Target, 4a-hydroxytetrahydrobiopterin dehydratase from Anaerolineaceae: MSQWERVENVPFNDPKEGYLKTLTILPGLGMEIWKTREIANLILARKNMGDHSIQCNIMFNFNNTVSISMDSEVDDERTLDELASKILAAISG

Starting antibody Fv, numbered sequentially along each chain: VH: EVQLVQSGAEVKKPGESLKISCKASGYSLTISIIGWVRQMPGKGLEWMGIITPGGSDMRYSPSFQGQVTISADKSISTAYLQWSSLKASDTAMYYCARFDGGIVPFGYWGQGTLVTVSS VL: DIQMTQSPSSLSASVGDRVTITCQASQDVDHLLNWYQQKPGKAPKLLIYDAENLHTGVPSRFSGSGSGTDFTLTISSLQPEDIATYYCQQDGYRRGMTFGQGTKVEIK

Backbone model:
């Protein structure tokens, strides 16, 4: 099992703005949003890899950051880092 | 193993201040949601609010907005519930509870802190 | 706020009986509905999360079902140690983390 976690700066003063934007972006990255916890600006998503999925949790914070965590039983940390980077680029773009 | 340890029971008089604590130990994540739940004597469970210690974001139930302060010290993995002026109606059991990365909601509960407010 | 209404408020059943407790949300909460057990003098314990997922260590006689506004907790064969108050809770999907009023279960 591989686990990846980062807290990164984002261009959102209001975490709800980042949350709402991310809801619209993730499907275009092949990610399924299966749960949200709006009170915490938290998105629970997964990336379908065919025979398995990567679990991805995204939470927008009031200090202009986003917390991203990912779990996979089969993918290495480099693969998880690449997916996280794509998500961060899309959120910031 | 995740464990939530709350501060001990309190006996207070109306008008006094109080700050109770909930210390999380074991598994630690940057995505962590800690909530406070009140249970008045003989009554059901009431959510009071949540805090995300990584971002210091506090969200309150409307019934508790302005009535209590929820805070955290992320350096020691501790959440707090605080009153500036206690009332007799604050007599209750107070629980903290924790999400684990959003997958297991309130899967871990503290043992409770009994607060008694009487003259 | 979303109101959560449980039925019944209390029940008494024999060991081995099938027990069903229902929970109704005032608004659609999708699958974001959890069930807790609280024994007298103890903290609540998570039984079921997201309507139907059994939490680790919970006996298989407990099950959950439902979506939207109507949810059910079932105990397939009531045991003496199941004497408790059971609470449903919607978990922050729309507005807050509201609990139902509770259902007290006793053995006849």
């Amino acid at each position: 099992m591989s686990q990846w976690e980062r807290v990164e700066n984002v261009p959102f003063n209001d975490p709800k703005e980042g949350y709402l934007k991310t809801l619209t972006i993730l499907p275009g990255l092949g990610m399924e949003i299966w749960k949200t916890r709006e009170i915490a600006n938290l998105i629970l998503a997964r990336k379908n890899m065919g025979d398995h999925s990567i679990q991805c949790n995204i939470m927008f914070n009031f200090n202009n950051t986003v917390s991203i965590s990912m779990d996979s039983e089969v993918d290495d940390e480099r693969t998880l880092d690449e997916l996280a980077s794509k998500i961060l680029a899309a959120i910031s773009g | 193993e995740v464990q939530l340890v709350q501060s001990g029971a309190e006996v207070k008089k109306p008008g006094e201040s109080l700050k109770i604590s909930c210390k999380a130990s074991g598994y630690s994540l940057t995505i962590s949601i800690i909530g406070w739940v009140r249970q008045m004597p003989g009554k059901g469970l009431e959510w009071m609010g949540i805090i995300t210690p990584g971002g210091s974001d506090m969200r309150y139930s409307p019934s508790f907005q302005g009535q209590v302060t929820i805070s955290a010290d992320k350096s020691i993995s501790t959440a707090y519930l605080q009153w500036s002026s206690l009332k007799a109606s604050d007599t209750a059991m107070y629980y903290c509870a924790r999400f684990d990365g959003g997958i297991v909601p309130f899967g871990y509960w503290g043992q409770g802190t009994l607060v008694t407010v009487s003259s | 706020d979303i109101q959560m209404t449980q039925s019944p408020s209390s029940l008494s059943a024999s060991v081995g009986d099938r027990v069903t407790i229902t929970c109704q949300a005032s608004q659609d909460v999708d699958h974001l509905l959890n069930w807790y057990q609280q024994k007298p003098g103890k903290a609540p314990k998570l039984l079921i999360y997201d309507a139907e997922n059994l939490h680790t260590g919970v006996p298989s006689r407990f099950s959950g079902s439902g979506s939207g506004t109507d949810f059910t907790l079932t105990i397939s064969s009531l045991q003496p140690e199941d004497i408790a108050t059971y609470y449903c809770q919607q978990d922050g999907y729309r507005r807050g983390m509201t609990f139902g009023q509770g259902t007290k279960v006793e053995i006849k």

All structures and binding changes here were predicted computationally, and none was confirmed by measurement.

## Candidate 1

My read on D to E at VL position 91, in CDR-L3: probably no real difference in predicted affinity. The longer acid kept the salt bridge with target R37 and also packed against it. VL R95 and M97 picked up contacts too, without a net benefit, so the starting design remained the current lead.

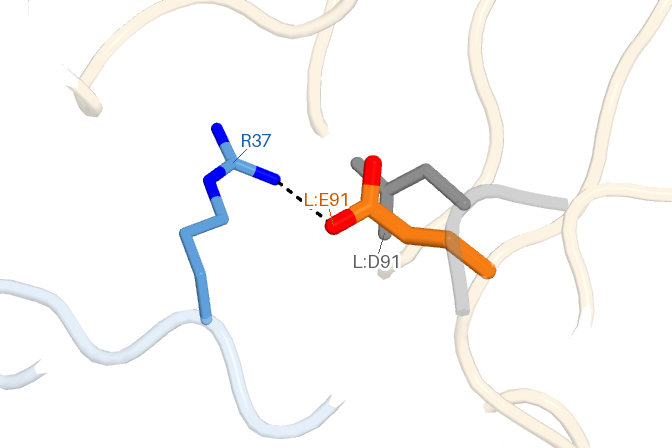
VL D91E beside target R37, with the old side chain gray, the new one orange and target residues blue. Here and below, any dashes link polar atoms that lie close in one sampled model; a bond that most other predictions lack is treated as absent in the text.

## Candidate 2

When I to D at VH position 31 and P to H at VH position 105 were introduced together, predicted binding weakened. In CDR-H1, I31 had packed against target L42, N57, M59 and S67, while P105 in CDR-H3 had rested on target R37. The variant could not be placed reliably. Burying an acid in a partly hydrophobic patch may have been costly, but the substitutions were not tested separately.

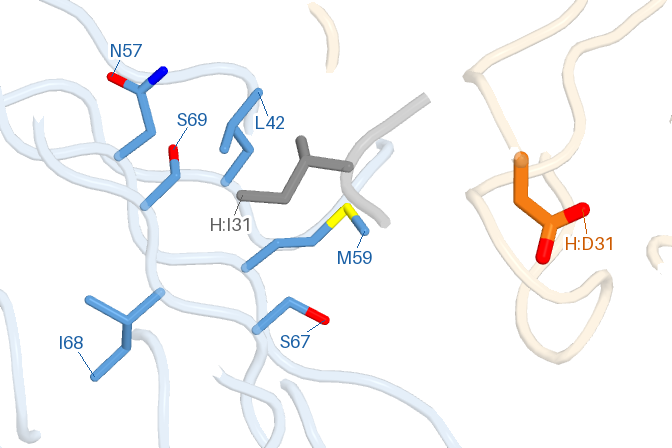
VH I31D overlaid on the earlier pose, near target L42, N57, M59 and S67.

## Candidate 3

The variant with H to D at VL position 31 was predicted to be the stronger binder. This CDR-L1 histidine had made no consistent contact, whereas aspartate formed a salt bridge with target K35, the likely source of the gain. VL R94 also hydrogen-bonded to the backbone of target E38 and packed against target K16, despite their like charges. This became the current lead.

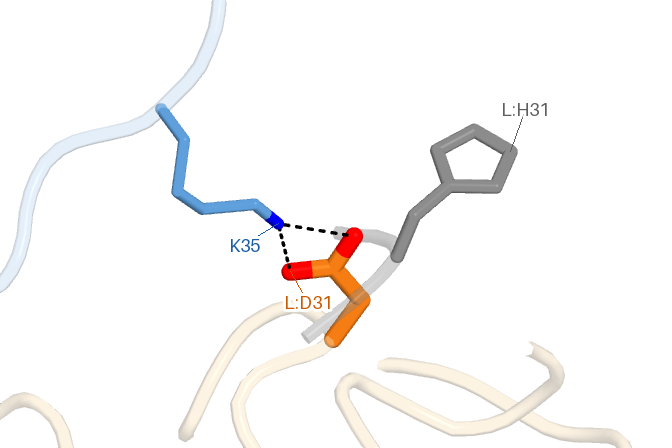
VL H31D beside target K35.

## Candidate 4

Flagging D to V at VL position 50: probably looser than the current lead in the model. This CDR-L2 aspartate had packed against target K35 and formed salt bridges with both K35 and R37. Valine gave no dependable pose, plausibly because it could not balance those positive charges.

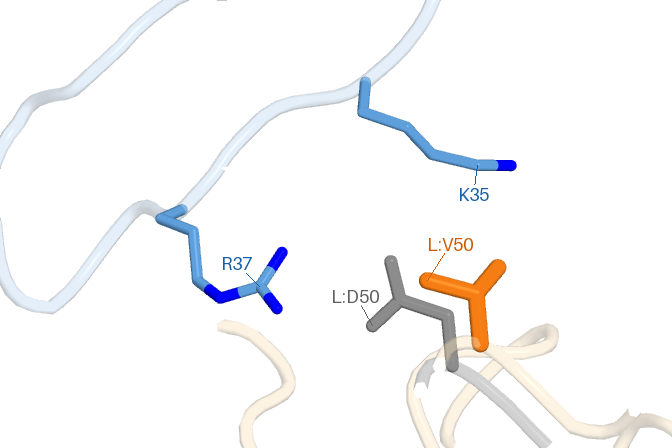
VL D50V with target K35 and R37.

## Candidate 5

According to the structural model, Y to L at VL position 93 left binding about the same. The CDR-L3 tyrosine had only grazed target E38 and I39, and leucine just brushed I39, suggesting a peripheral role. VH I103 lost its packing on target L44 at no evident cost. The current lead stayed.

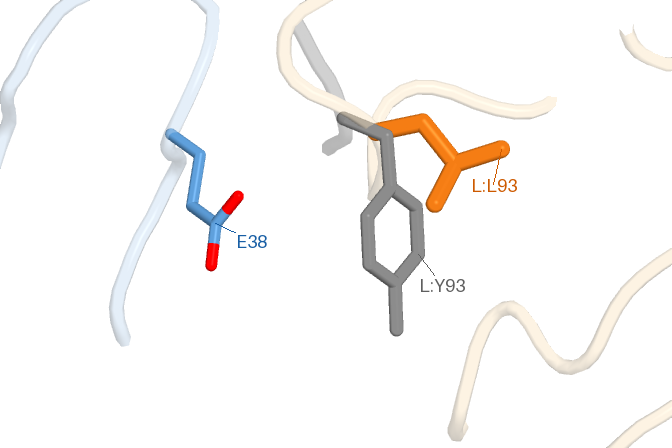
VL Y93L near target E38.

## Candidate 6

D to G at VL position 50 strongly disfavored predicted binding. Glycine removed both the charge that paired with target K35 and R37 and the side chain that packed on K35. No trustworthy pose emerged. Lost bulk or added loop flexibility may explain why it fared worse than valine.

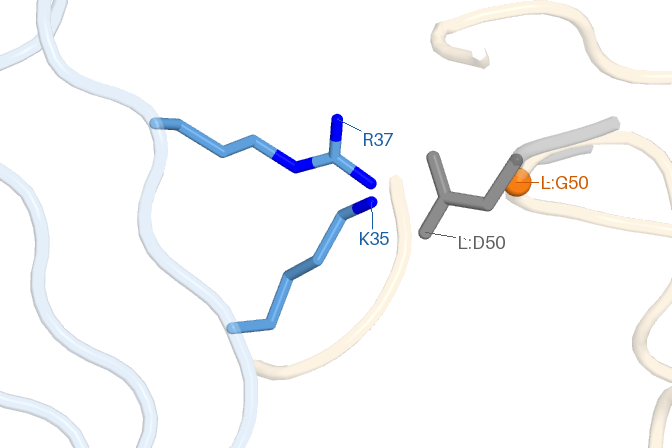
VL D50G with target K35 and R37.

## Candidate 7

My read on D to R at VL position 50: probably a large loss in predicted affinity. Arginine put a positive charge where aspartate had paired with target K35 and R37. Repulsion was a reasonable explanation, although the pose was too uncertain to show it.

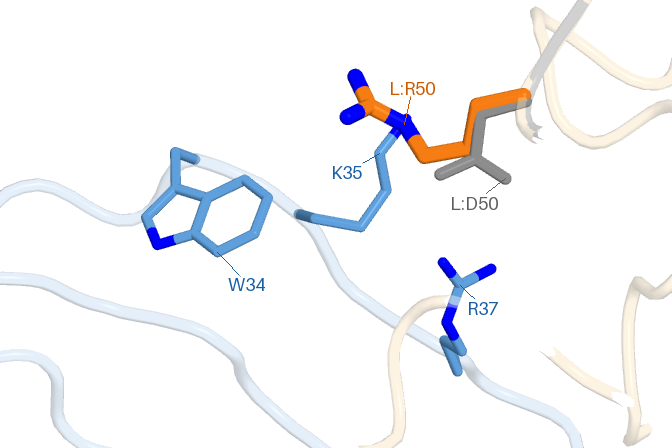
VL D50R overlaid on the earlier pose, near target W34, K35 and R37.

## Candidate 8

When I to E at VH position 50 was introduced into the current lead, modelled binding weakened. This CDR-H2 isoleucine had packed against target I39. Glutamate produced no reliable pose, and I inferred that a charged group was a poor partner for that hydrophobic side chain.

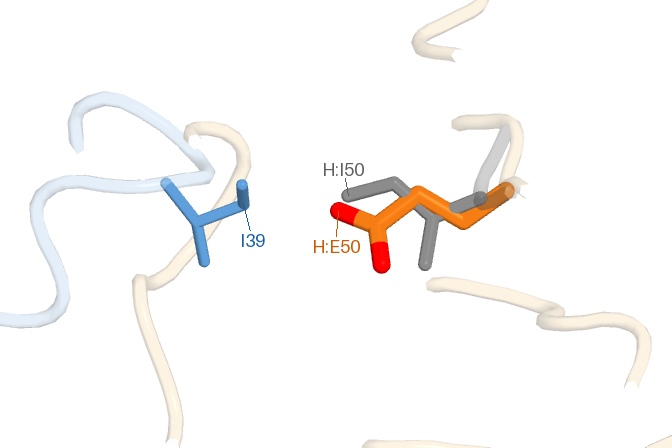
VH I50E overlaid on the earlier pose, beside target I39.

## Candidate 9

The variant with D to Y at VL position 50 was computed to be the weaker binder. Tyrosine offered a ring and a hydroxyl but could not replace the salt bridges to target K35 and R37, and its placement was unresolved. Small, branched, basic and aromatic replacements had all lost ground here, pointing to a need for negative charge.

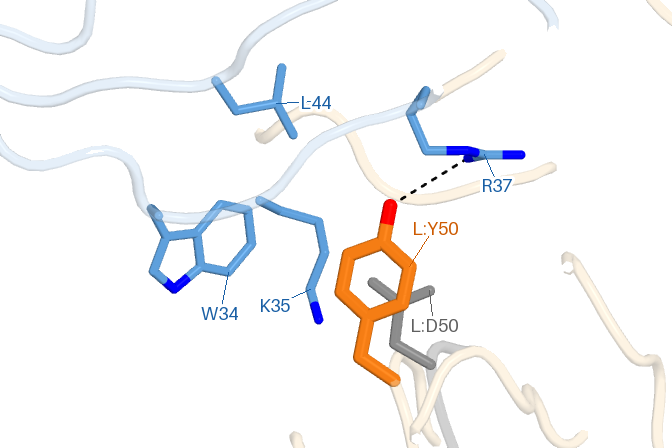
VL D50Y with target W34, K35, R37 and L44.

## Candidate 10

Flagging T to I at VH position 30: probably tighter than the current lead in the model. In CDR-H1, threonine had packed only against target E5. Isoleucine also reached R6 and S67, and neighboring VH I31 regained its packing on target L42. The larger nonpolar side chain seemed to cover these target strands better, and this became the current lead.

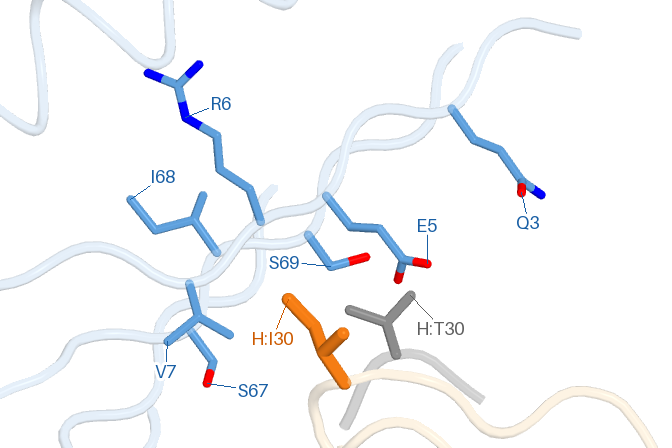
VH T30I among target E5, R6, V7 and S67.

## Candidate 11

According to the structural model, M to W at VL position 97 had essentially no effect on binding. Either residue at this CDR-L3 position packed against target I39, so the extra bulk apparently added little. VH I103 gained packing on target Q55, but the substitution was not kept.

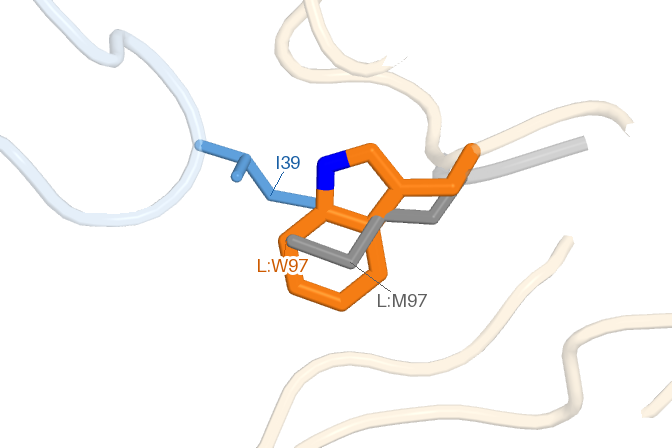
VL M97W beside target I39.

## Candidate 12

Together, G to Y at VH position 54 and L to Y at VL position 32 favored predicted binding. In CDR-H2, VH Y54 packed against target V7, where glycine had made no lasting contact. In CDR-L1, VL Y32 retained leucine's packing on target K35, extended it to T36, and hydrogen-bonded to the T36 backbone and side chain.

VH I30 also gained a backbone hydrogen bond to target S67, and VL R94 a salt bridge with target E38. Either tyrosine could have driven the improvement, and both were carried into the current lead.

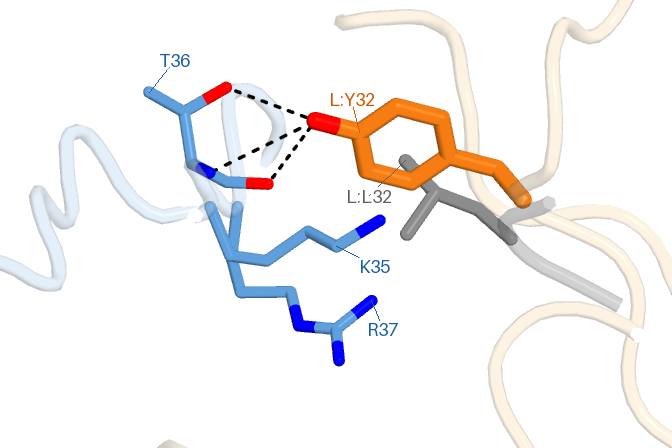
VL L32Y with target K35, T36 and R37.

## Candidate 13

My read on D to E at VL position 31: probably a loss in predicted affinity. Aspartate had formed a salt bridge with target K35, but glutamate hardly reached it. The charge was unchanged, so the extra methylene likely misplaced the carboxylate. Aspartate was retained.

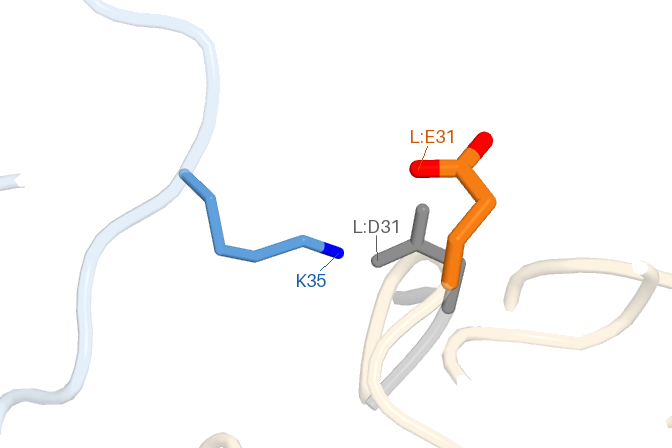
VL D31E near target K35.

## Candidate 14

When Y to W was introduced at both VL positions 32 and 93, predicted binding weakened sharply. VL W32 still packed on target K35 but lost the packing and hydrogen bonds with T36. VL W93 lost tyrosine's glancing contacts with target E38 and I39.

Elsewhere, VL D91 replaced VL D31 in pairing with target K35, VH P105 left target R37, and the backbone hydrogen bond from VH I30 moved from target S67 to E5. The larger rings may have shifted the whole interface, though neither could be blamed alone.

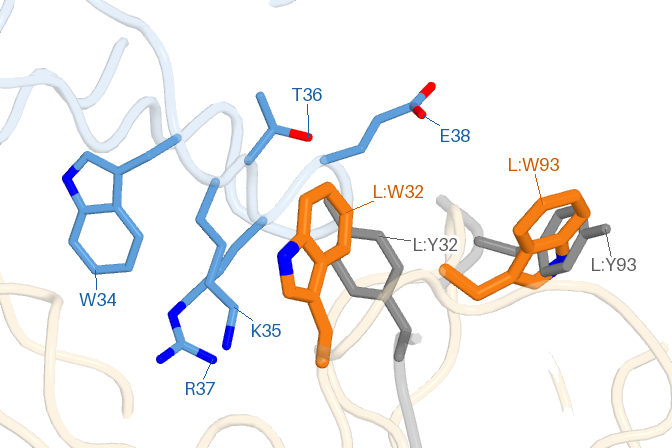
VL Y32W and Y93W near target K35, T36, R37 and E38.

## Candidate 15

The variant with L to S at VH position 29 and M to T at VH position 58 was predicted to be neither stronger nor weaker. Neither original residue had steadily engaged the target. In CDR-H1, serine gained a hydrogen bond to target E5, while the CDR-H2 threonine stayed out of contact. That bond may merely have replaced one to water. Neither substitution was kept.

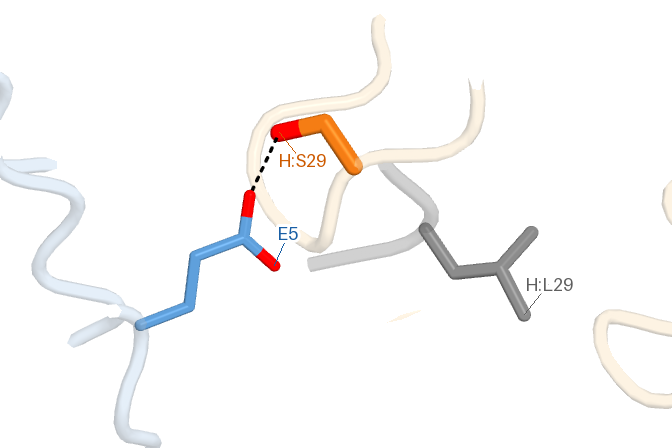
VH L29S beside target E5.

## Candidate 16

Flagging I to V at VH position 30 with M to W at VL position 97: probably indistinguishable from the current lead in the model. Valine lost packing on target R6 but kept E5, V7 and S67, including the backbone hydrogen bond. Tryptophan again packed on target I39, as methionine had. A smaller branched hydrophobe seemed adequate at VH position 30, at least in this pairing. The current lead stayed.

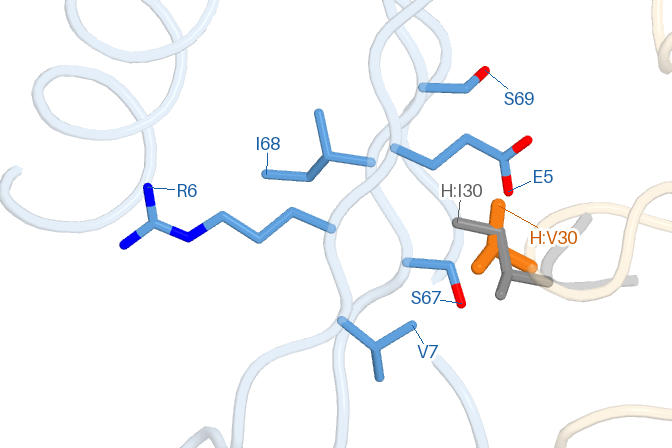
VH I30V among target E5, R6, V7 and S67.

## Final design

Candidate 12 was the best overall, carrying VH T30I and G54Y with VL H31D and L32Y. It was predicted to bind far better than the starting design, with a confidently modelled interface.

Final sequence: VH: EVQLVQSGAEVKKPGESLKISCKASGYSLIISIIGWVRQMPGKGLEWMGIITPYGSDMRYSPSFQGQVTISADKSISTAYLQWSSLKASDTAMYYCARFDGGIVPFGYWGQGTLVTVSS VL: DIQMTQSPSSLSASVGDRVTITCQASQDVDDYLNWYQQKPGKAPKLLIYDAENLHTGVPSRFSGSGSGTDFTLTISSLQPEDIATYYCQQDGYRRGMTFGQGTKVEIK

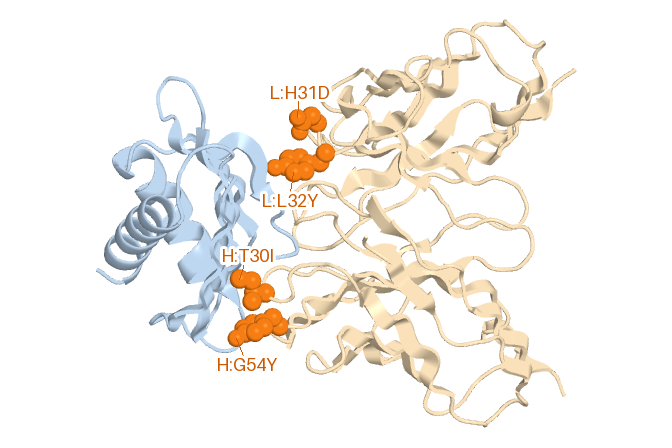
The final complex, with the target pale blue, the binder pale orange and side chains that differ from the start as orange spheres.

The predictions favored acidic residues facing target K35 and R37: aspartate at VL 50, aspartate specifically at VL 31, and either acid at VL 91. They also favored tyrosine at VL 32, hydrogen-bonded to target T36, and at VH 54, against target V7, although these were only introduced together.

Nonpolar packing carried much of the remaining modelled interface. Isoleucine or perhaps valine suited VH 30 along target E5, V7 and S67, with VH I31 beside it on M59. Target I39 was best left against VH I50 and W47, with methionine or tryptophan at VL 97.

The models argued against removing or reversing the charge at VL 50, lengthening the acid at VL 31, or putting an acid at VH 50. They also disfavored VH D31 combined with H105, and paired tryptophans at VL 32 and 93.